Substitutions in a minibinder against a CHAP domain-containing protein

The target is a CHAP domain-containing protein from Pseudomonadota.

Target sequence: MPYVSGNYMHNRAAPPGLWACAPGSTMSPSDNPPTGQKTGYRHCCGQPASYVQTVCPNLPASAFWQRGAAVRGNTALPPGTVIATFDAQGHYQGHVAIFVCQSSDGIHVYDQDVALPKPKPVGPRLLPWGAAEHASNGDRFYVVE

Starting binder: SEEEEIERLFERLLRLYRSEEIKRFLRRKFEESLRRVEEGVGRGFDEDDIARILDELMEEFKRRFPGYDTQRVSDAFFYLLLRRLEMLRRRAAQ

Computed backbone of the complex, before any changes:
């Protein structure tokens, strides 16, 4: 079963323009963000999965995600659907995001990623078709199940 | 049972690694962490306490196995330990 966030644009634990944290992730920079949120921990801030797990709390840990249907050309995906890249063995590897829509240019998502050359907090991004990087190439995204 | 599902998921995590040394490390740490959760539930152990366990674990994991992704392990441990804590909270409330 796909996972769908109903509140990804308005979730108070992950406001656009700020960095979301999630528990259970690796150590991250300690200067982020608010200590009052049970879903945010300073060690998990800024990673793609941290945002998605915050806005989709029924999503299991990334080690347990399974690759579902390809995103490109799939007209049945509601906004809020969790999508990700996977390795050749079908395990999560690369990037995870919240699907908004797709166009001739690629997939429009909400995501965050501190590891980008220009670190990007929670907000919209285009994942172009045919991009050189596996984690940014819209053709490489599948529904998470 | 929920305990069996937690163990099944932990075994799936271990199958992502080829190194028997890493598997033994993770198994030992998971068992230790489960005991800390189980012993702590009566004292109000919470998600912040789980996060502290993971801070310690991930520091050691990074030192012993440099170059391995720590996010996958930390995320999986947090998920499983939290599920165990929630189960124990429900039992204590009955």
């Amino acid at each position: 079963m796909p996972y769908v966030s109903g509140n990804y644009m308005h979730n108070r634990a992950a406001p656009p323009g700020l960095w979301a944290c999630a528990p259970g992730s690796t150590m991250s920079p300690s200067d982020n963000p608010p200590t009052g949120q049970k879903t945010g921990y300073r060690h998990c801030c800024g990673q793609p999965a941290s945002y998605v797990q915050t806005v989709c709390p029924n999503l299991p840990a990334s080690a347990f995600w399974q690759r579902g249907a390809a995103v490109r050309g799939n007209t049945a995906l509601p906004p809020g659907t969790v999508i990700a890249t996977f390795d050749a063995q079908g395990h999560y590897q690369g990037h995870v995001a919240i699907f908004v829509c797709q166009s001739s240019d690629g997939i429009h998502v909400y995501d965050q990623d501190v590891a980008l050359p220009k670190p990007k907090p929670v907000g919209p991004r285009l994942l172009p078709w045919g991009a050189a990087e596996h984690a940014s190439n819209g053709d490489r995204f599948y529904v998470v199940e | 049972s929920e305990e069996e599902e937690i163990e099944r998921l932990f075994e799936r995590l271990l199958r992502l690694y080829r190194s028997e040394e890493i598997k033994r490390f993770l198994r030992r740490k998971f068992e230790e962490s489960l005991r800390r959760v189980e012993e702590g539930v009566g004292r109000g152990f919470d998600e912040d306490d789980i996060a502290r366990i993971l801070d310690e674990l991930m520091e050691e994991f990074k030192r012993r196995f440099p170059g391995y992704d720590t996010q996958r392990v930390s995320d999986a441990f947090f998920y499983l330990l939290l599920r165990r804590l929630e189960m124990l909270r429900r039992r204590a409330a009955q």

All structures and changes in binding described here are computed predictions, and none has been confirmed by measurement.

What D55H/S74H/Y79F does is sharply reduce predicted binding. In the parent, binder Tyr79 on helix 4 rests against target Pro60, Ala61 and Phe64, binder Asp55 grazes target His43, and binder Ser74 has no stable partner. The mutant cannot be placed reliably, so contacts do not show which substitution is responsible. The starting design remains the parent.

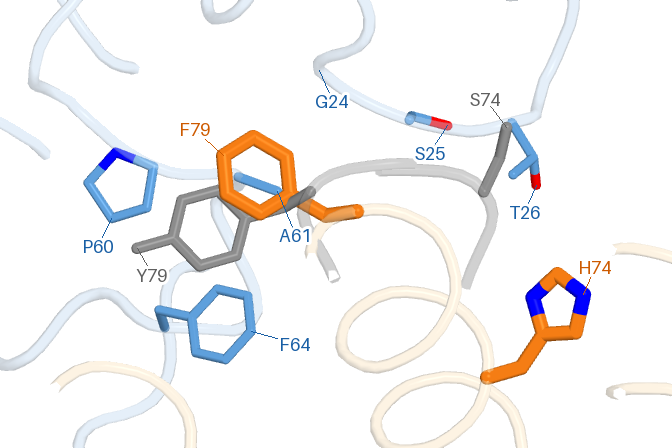
Y79F and S74H, with old side chains in gray, new ones in orange, and target residues including Pro60, Ala61 and Phe64 in blue. Dashes in these pictures mark polar contacts in a single prediction; the description keeps to bonds found in a majority of the models.

L9Q/D46Q/D75Y is predicted to render the binder less potent, and is dropped. The parent's Leu9 touches target Phe64, while its Asp75 hydrogen-bonds to target Gln53 and the Ser62 backbone; its loop residue Asp46 makes no lasting contact. A bulky tyrosine may not fit the polar site around binder position 75, though the mutant's placement is too uncertain to tell.

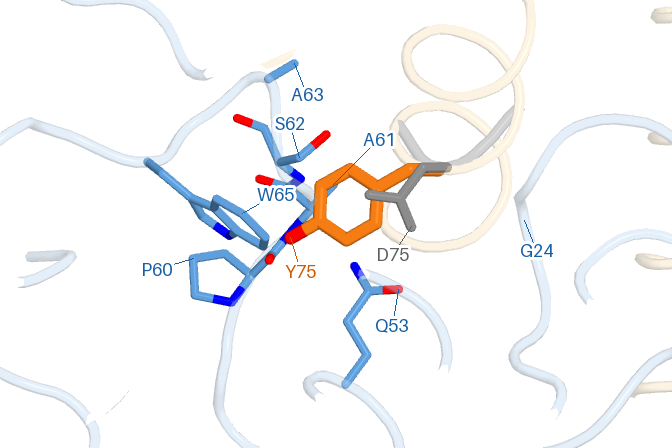
D75Y overlaid on the parent's pose, with target Gln53, Ala61 and Ser62.

For D46G/L80R, the computed call is far worse, and the parent stays. Binder Leu80 on helix 4 lies against target Phe64. A charged arginine could spoil that hydrophobic contact, or glycine could loosen the binder's loop, but no dependable pose emerges to distinguish these explanations.

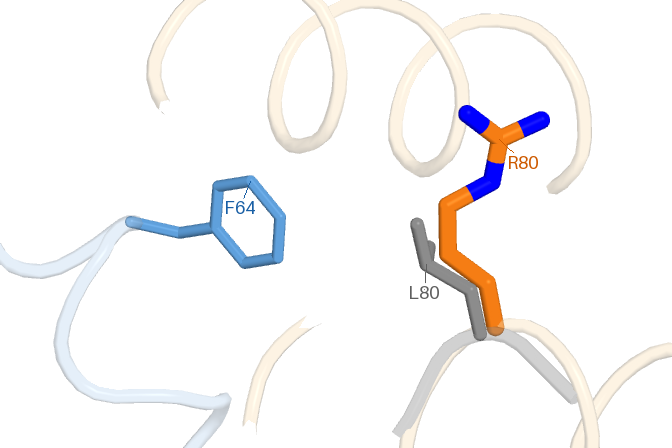
L80R overlaid on the parent's pose, with target Phe64.

The modelled interface of Q71F/S74D/D75E is better than the parent's, and this mutant becomes the parent. All three substitutions lie on helix 4, and the pose shifts. Binder Phe71 trades glutamine's hydrogen bond to target Gln47 for packing against Gly40, Tyr41 and Cys44. Binder Asp74 forms a salt bridge with target Arg42. The longer Glu75 keeps aspartate's contacts while reaching target Tyr41 and bonding further with Ser62. Added packing and polar pairing plausibly share the credit.

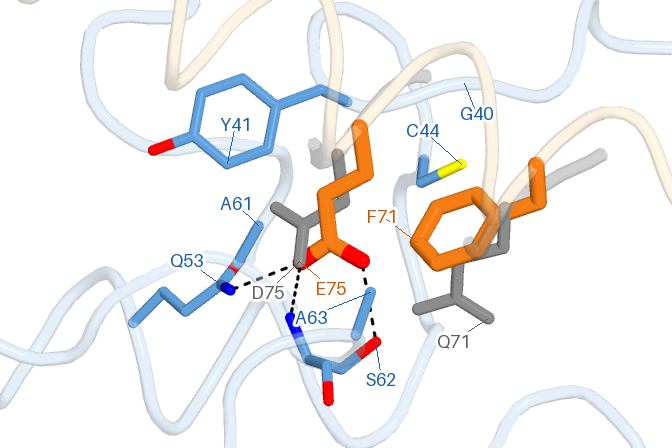
D75E and Q71F, with target Gly40, Tyr41, Cys44, Gln53 and Ser62.

Evaluated next is R15T/L16H/E38A, which is predicted to bind more strongly than the parent and replaces it. On binder helix 1, Thr15 hydrogen-bonds to target His91, where arginine had no steady partner. Binder His16 keeps leucine's contact with target His91 and adds Ala63. Binder position 38 stays out of the interface, so the helix 1 pair is the likelier cause.

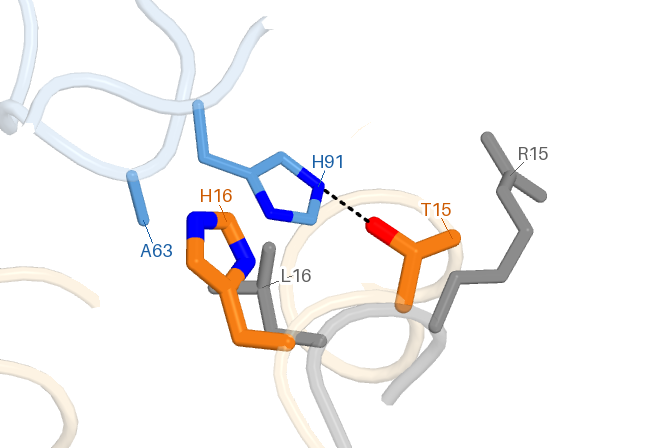
L16H and R15T, with target Ala63 and His91.

Mutant L54Y/E75I is predicted to be strongly affinity-lowering, and is discarded. The parent's Leu54 on helix 3 only brushes target Arg42, but its Glu75 hydrogen-bonds to target Gln53 and Ser62. An isoleucine side chain cannot make those bonds, which may explain the loss, although the mutant has no trustworthy pose.

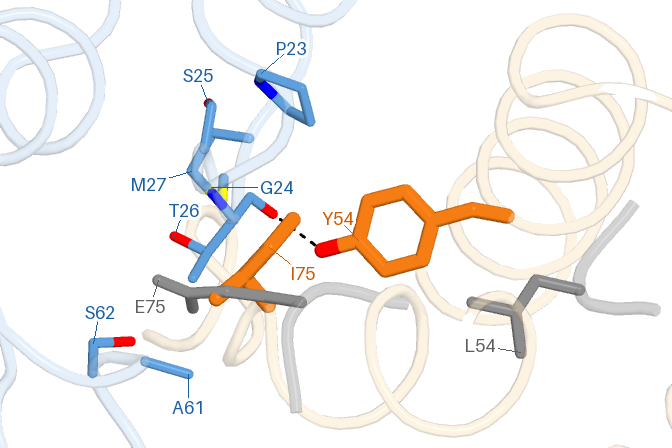
E75I and L54Y, with target residues including Gly24, Ala61 and Ser62.

What F71D/D74S/E75N does is greatly weaken modelled binding, so the parent stands. Binder Asp71 loses the ring's packing on target Tyr41, Cys44 and Gln47. Binder Ser74 gives up the salt bridge to target Arg42, and binder Asn75 the hydrogen bonds to target Gln53 and Ser62. New contacts between helix 3 and target Tyr41 apparently cannot compensate.

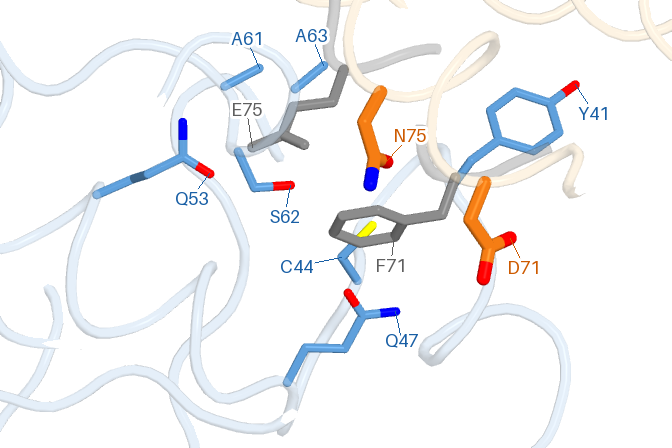
E75N and F71D, with target Tyr41, Cys44, Gln47, Gln53 and Ser62.

L9R/F78Y renders the binder more potent in the prediction, and is carried forward. Binder Arg9 lies against target Phe64, as leucine did. Binder Tyr78 retains the contact with target Arg42 and extends to Gly24. Elsewhere, binder Arg12 gains a hydrogen bond to the target's Gly90 backbone and binder Leu54 settles against target Arg42, while binder Phe71 leaves target Cys44. The benefit may be spread across these adjustments.

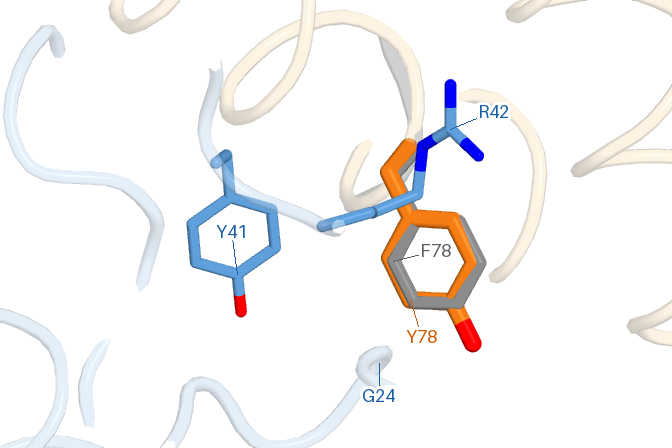
F78Y, with target Gly24, Tyr41 and Arg42.

For R8L/Y79A, the predicted call is worse, and neither substitution is kept. Binder position 8 has no lasting contact in either form. Binder Tyr79 covers target Pro60, Ala61 and Phe64, whereas alanine scarcely reaches Ala61, so uncovering this hydrophobic patch is the probable cost.

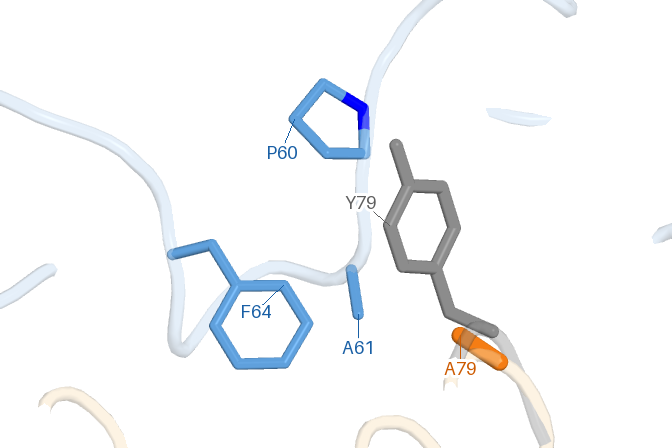
Y79A, with target Pro60, Ala61 and Phe64.

The computed interface of F71Q/D74S/Y78F is worse than that of the parent, which is retained. With these starting residues restored, the binder moves: its Gln71 meets target Leu126, and its Phe78 sits among target residues including Val100, His108 and Tyr110. The salt bridges from binder Asp74 and Asp55 to target Arg42 disappear. Together, the replaced side chains seem to hold helix 4 beside the target's Tyr41 loop.

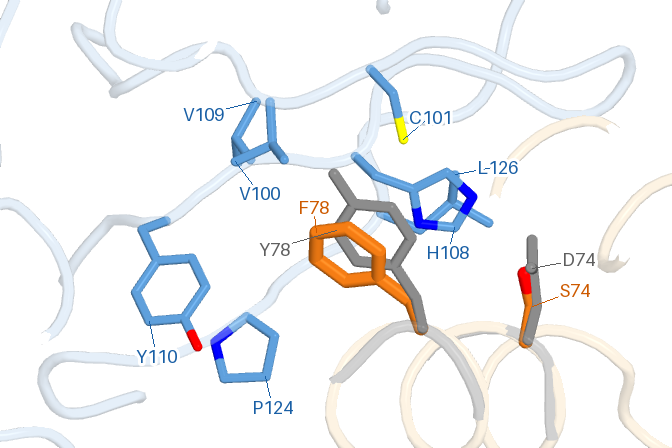
Y78F and D74S, with the parent overlaid on the new pose near target Val100, His108, Tyr110 and Leu126.

On evaluation, F71E/D74A/Y79E is expected to bind far more weakly than the parent, and is set aside. Binder Glu71 only skims the surface, where phenylalanine packed against target Tyr41, Gln47 and Ala49. Binder Ala74 still touches target Tyr41 but cannot pair with Arg42. Binder Glu79 keeps tyrosine's partners and adds a hydrogen bond to the target's Ala61 backbone, yet a charge probably suits that nonpolar patch poorly.

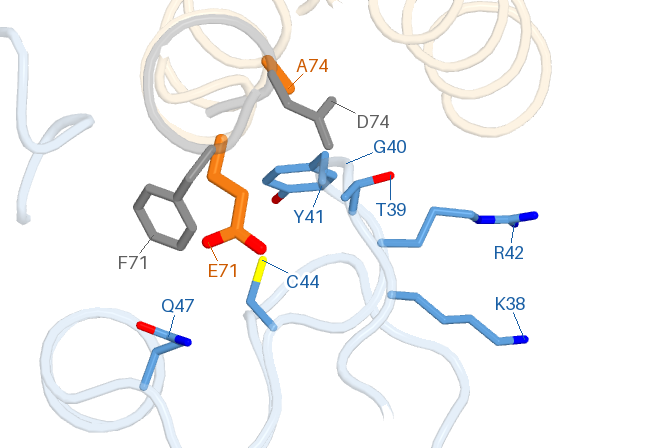
F71E and D74A, with target Lys38, Tyr41, Arg42, Cys44 and Gln47.

Mutant T15L/M58W/Y79L is modelled as strongly affinity-lowering, and is not adopted. Binder Leu15 loses threonine's hydrogen bond to target His91, and binder Leu79 makes no steady contact. The binder sits differently, with its Trp58 against target Tyr41, whereas methionine only grazed Arg42. The result again suggests that binder Tyr79 matters, without isolating it.

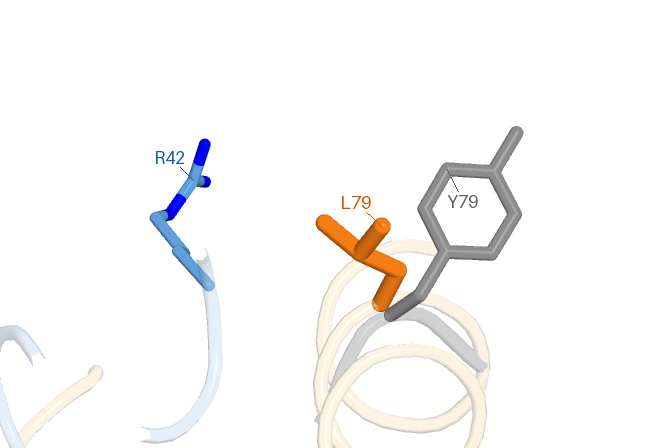
Y79L, with the parent overlaid on the new pose and target Arg42 drawn.

What R8N/R12E/D55Y does is reduce predicted binding, leaving the parent in place. Binder Arg12 hydrogen-bonds to the backbone of target Trp65 and Gly90; glutamate instead contacts target Phe64 and bonds to Gln66. Binder Tyr55 loses aspartate's salt bridge to target Arg42 and hydrogen bond to His43, while binder position 8 stays unengaged. Either set of lost polar contacts could contribute.

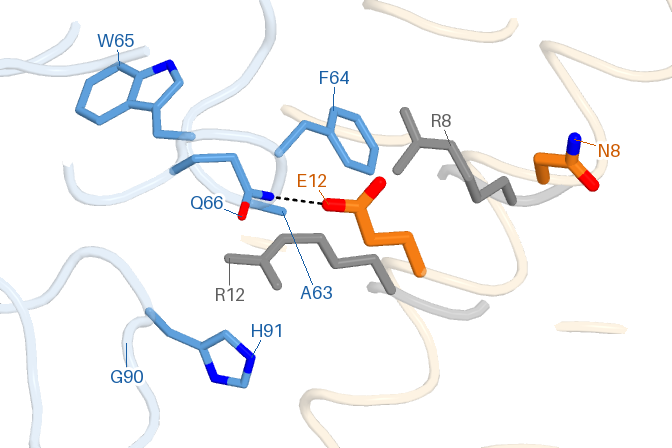
R12E and R8N, with target Phe64, Trp65, Gln66 and Gly90.

R9L/D74G/E75D leaves predicted potency about the same, so the parent is kept. Binder Leu9 still meets target Phe64, and binder Asp75 maintains the hydrogen bonds to target Gln53 and Ser62 while also bonding to Tyr41. Target Arg42 loses its salt bridges to binder positions 74 and 55 but pairs with binder Asp48. The parent's Asp74 thus appears dispensable here, perhaps because other contacts compensate.

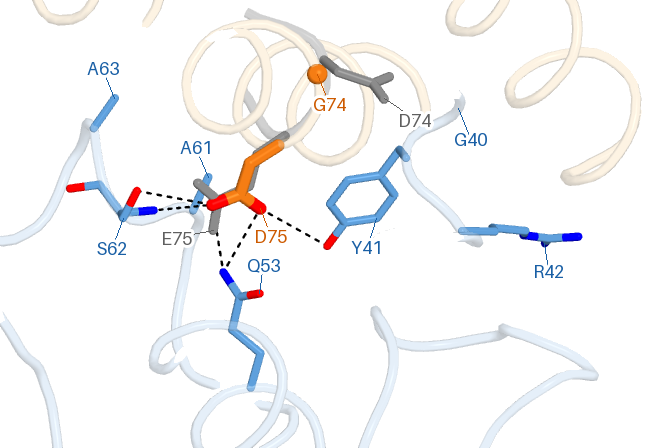
E75D and D74G, with target Tyr41, Arg42, Gln53 and Ser62.

For R72L/L82V/R89A, the computed call is no real difference, and the parent continues. On helix 4, binder Leu72 rests on target Ala63 as arginine did, suggesting that this contact needs no charge. Binder positions 82 and 89 have no stable partner before or after.

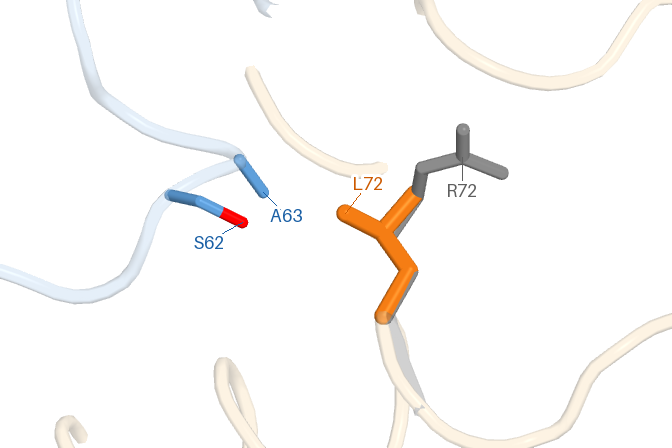
R72L, with target Ser62 and Ala63.

The modelled interface of K62E/R83K is about equal to the parent's, and the mutant is not taken forward. Binder Glu62 on helix 3 newly brushes target Thr39, and binder position 83 remains out of contact. Binder Thr70 gains a hydrogen bond to target Thr39, with no evident benefit.

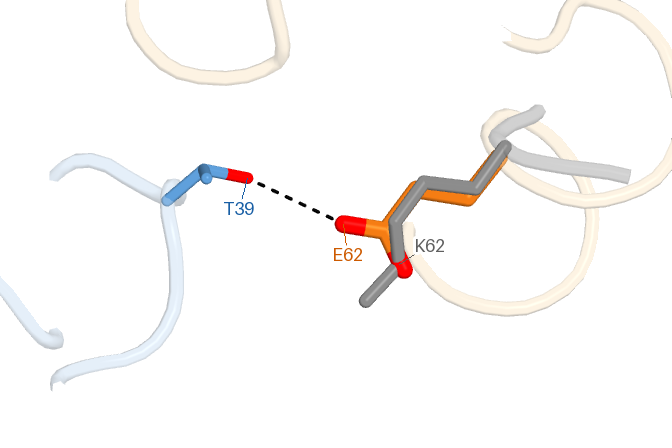
K62E, with target Thr39.

Evaluated against the parent, R9L/H16F/E32A is predicted to bind about as strongly and does not replace it. Binder Leu9 keeps the contact with target Phe64, and binder Phe16 touches target Ala63 and His91 as histidine did, so either ring seems adequate. Binder position 32 on helix 2 stays outside the interface.

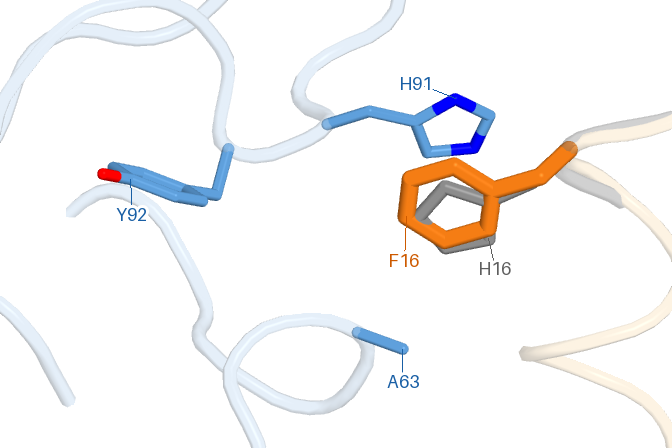
H16F, with target Ala63, His91 and Tyr92.

The best design overall combines Q71F/S74D/D75E, R15T/L16H/E38A and L9R/F78Y. It is predicted to bind far better than the start, with a confidently modelled interface.

Final binder: SEEEEIERRFERLLTHYRSEEIKRFLRRKFEESLRRVAEGVGRGFDEDDIARILDELMEEFKRRFPGYDTFRVDEAFYYLLLRRLEMLRRRAAQ

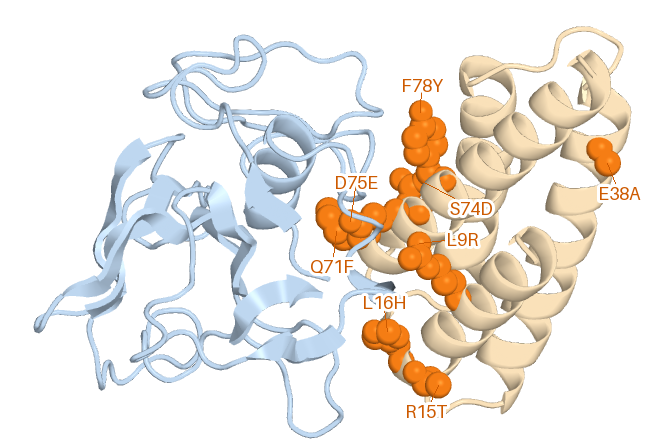
The whole final complex, with the target in pale blue, the binder in pale orange and side chains that differ from the start as orange spheres.

The predictions favor an interface carried by binder helix 4, though substitutions always come in groups and each positional preference is an inference. They favor aromatic side chains: binder Phe71 against target Tyr41, Gln47 and Ala49, binder Tyr78 against target Gly24 and Arg42, and binder Tyr79 over target Pro60, Ala61 and Phe64. The binder's nonpolar Ala76 and Leu80 also cover that phenylalanine. Binder position 75 suits either Glu or Asp, bonding to target Gln53 and Ser62. Target Arg42 suits an acidic partner, supplied here by binder Asp74 and Asp55, although that arrangement can vary.

On binder helix 1, the predictions favor Arg12 for bonding to the target backbone, with Thr15 and a ring at position 16 beside target His91. Binder positions 9 and 72 accept either Leu or Arg. The changes to avoid, judging by the mutants predicted to bind more weakly, are replacing binder Tyr79, putting a polar or acidic residue at 71, removing the acid at 75 or 55, and introducing arginine at 80.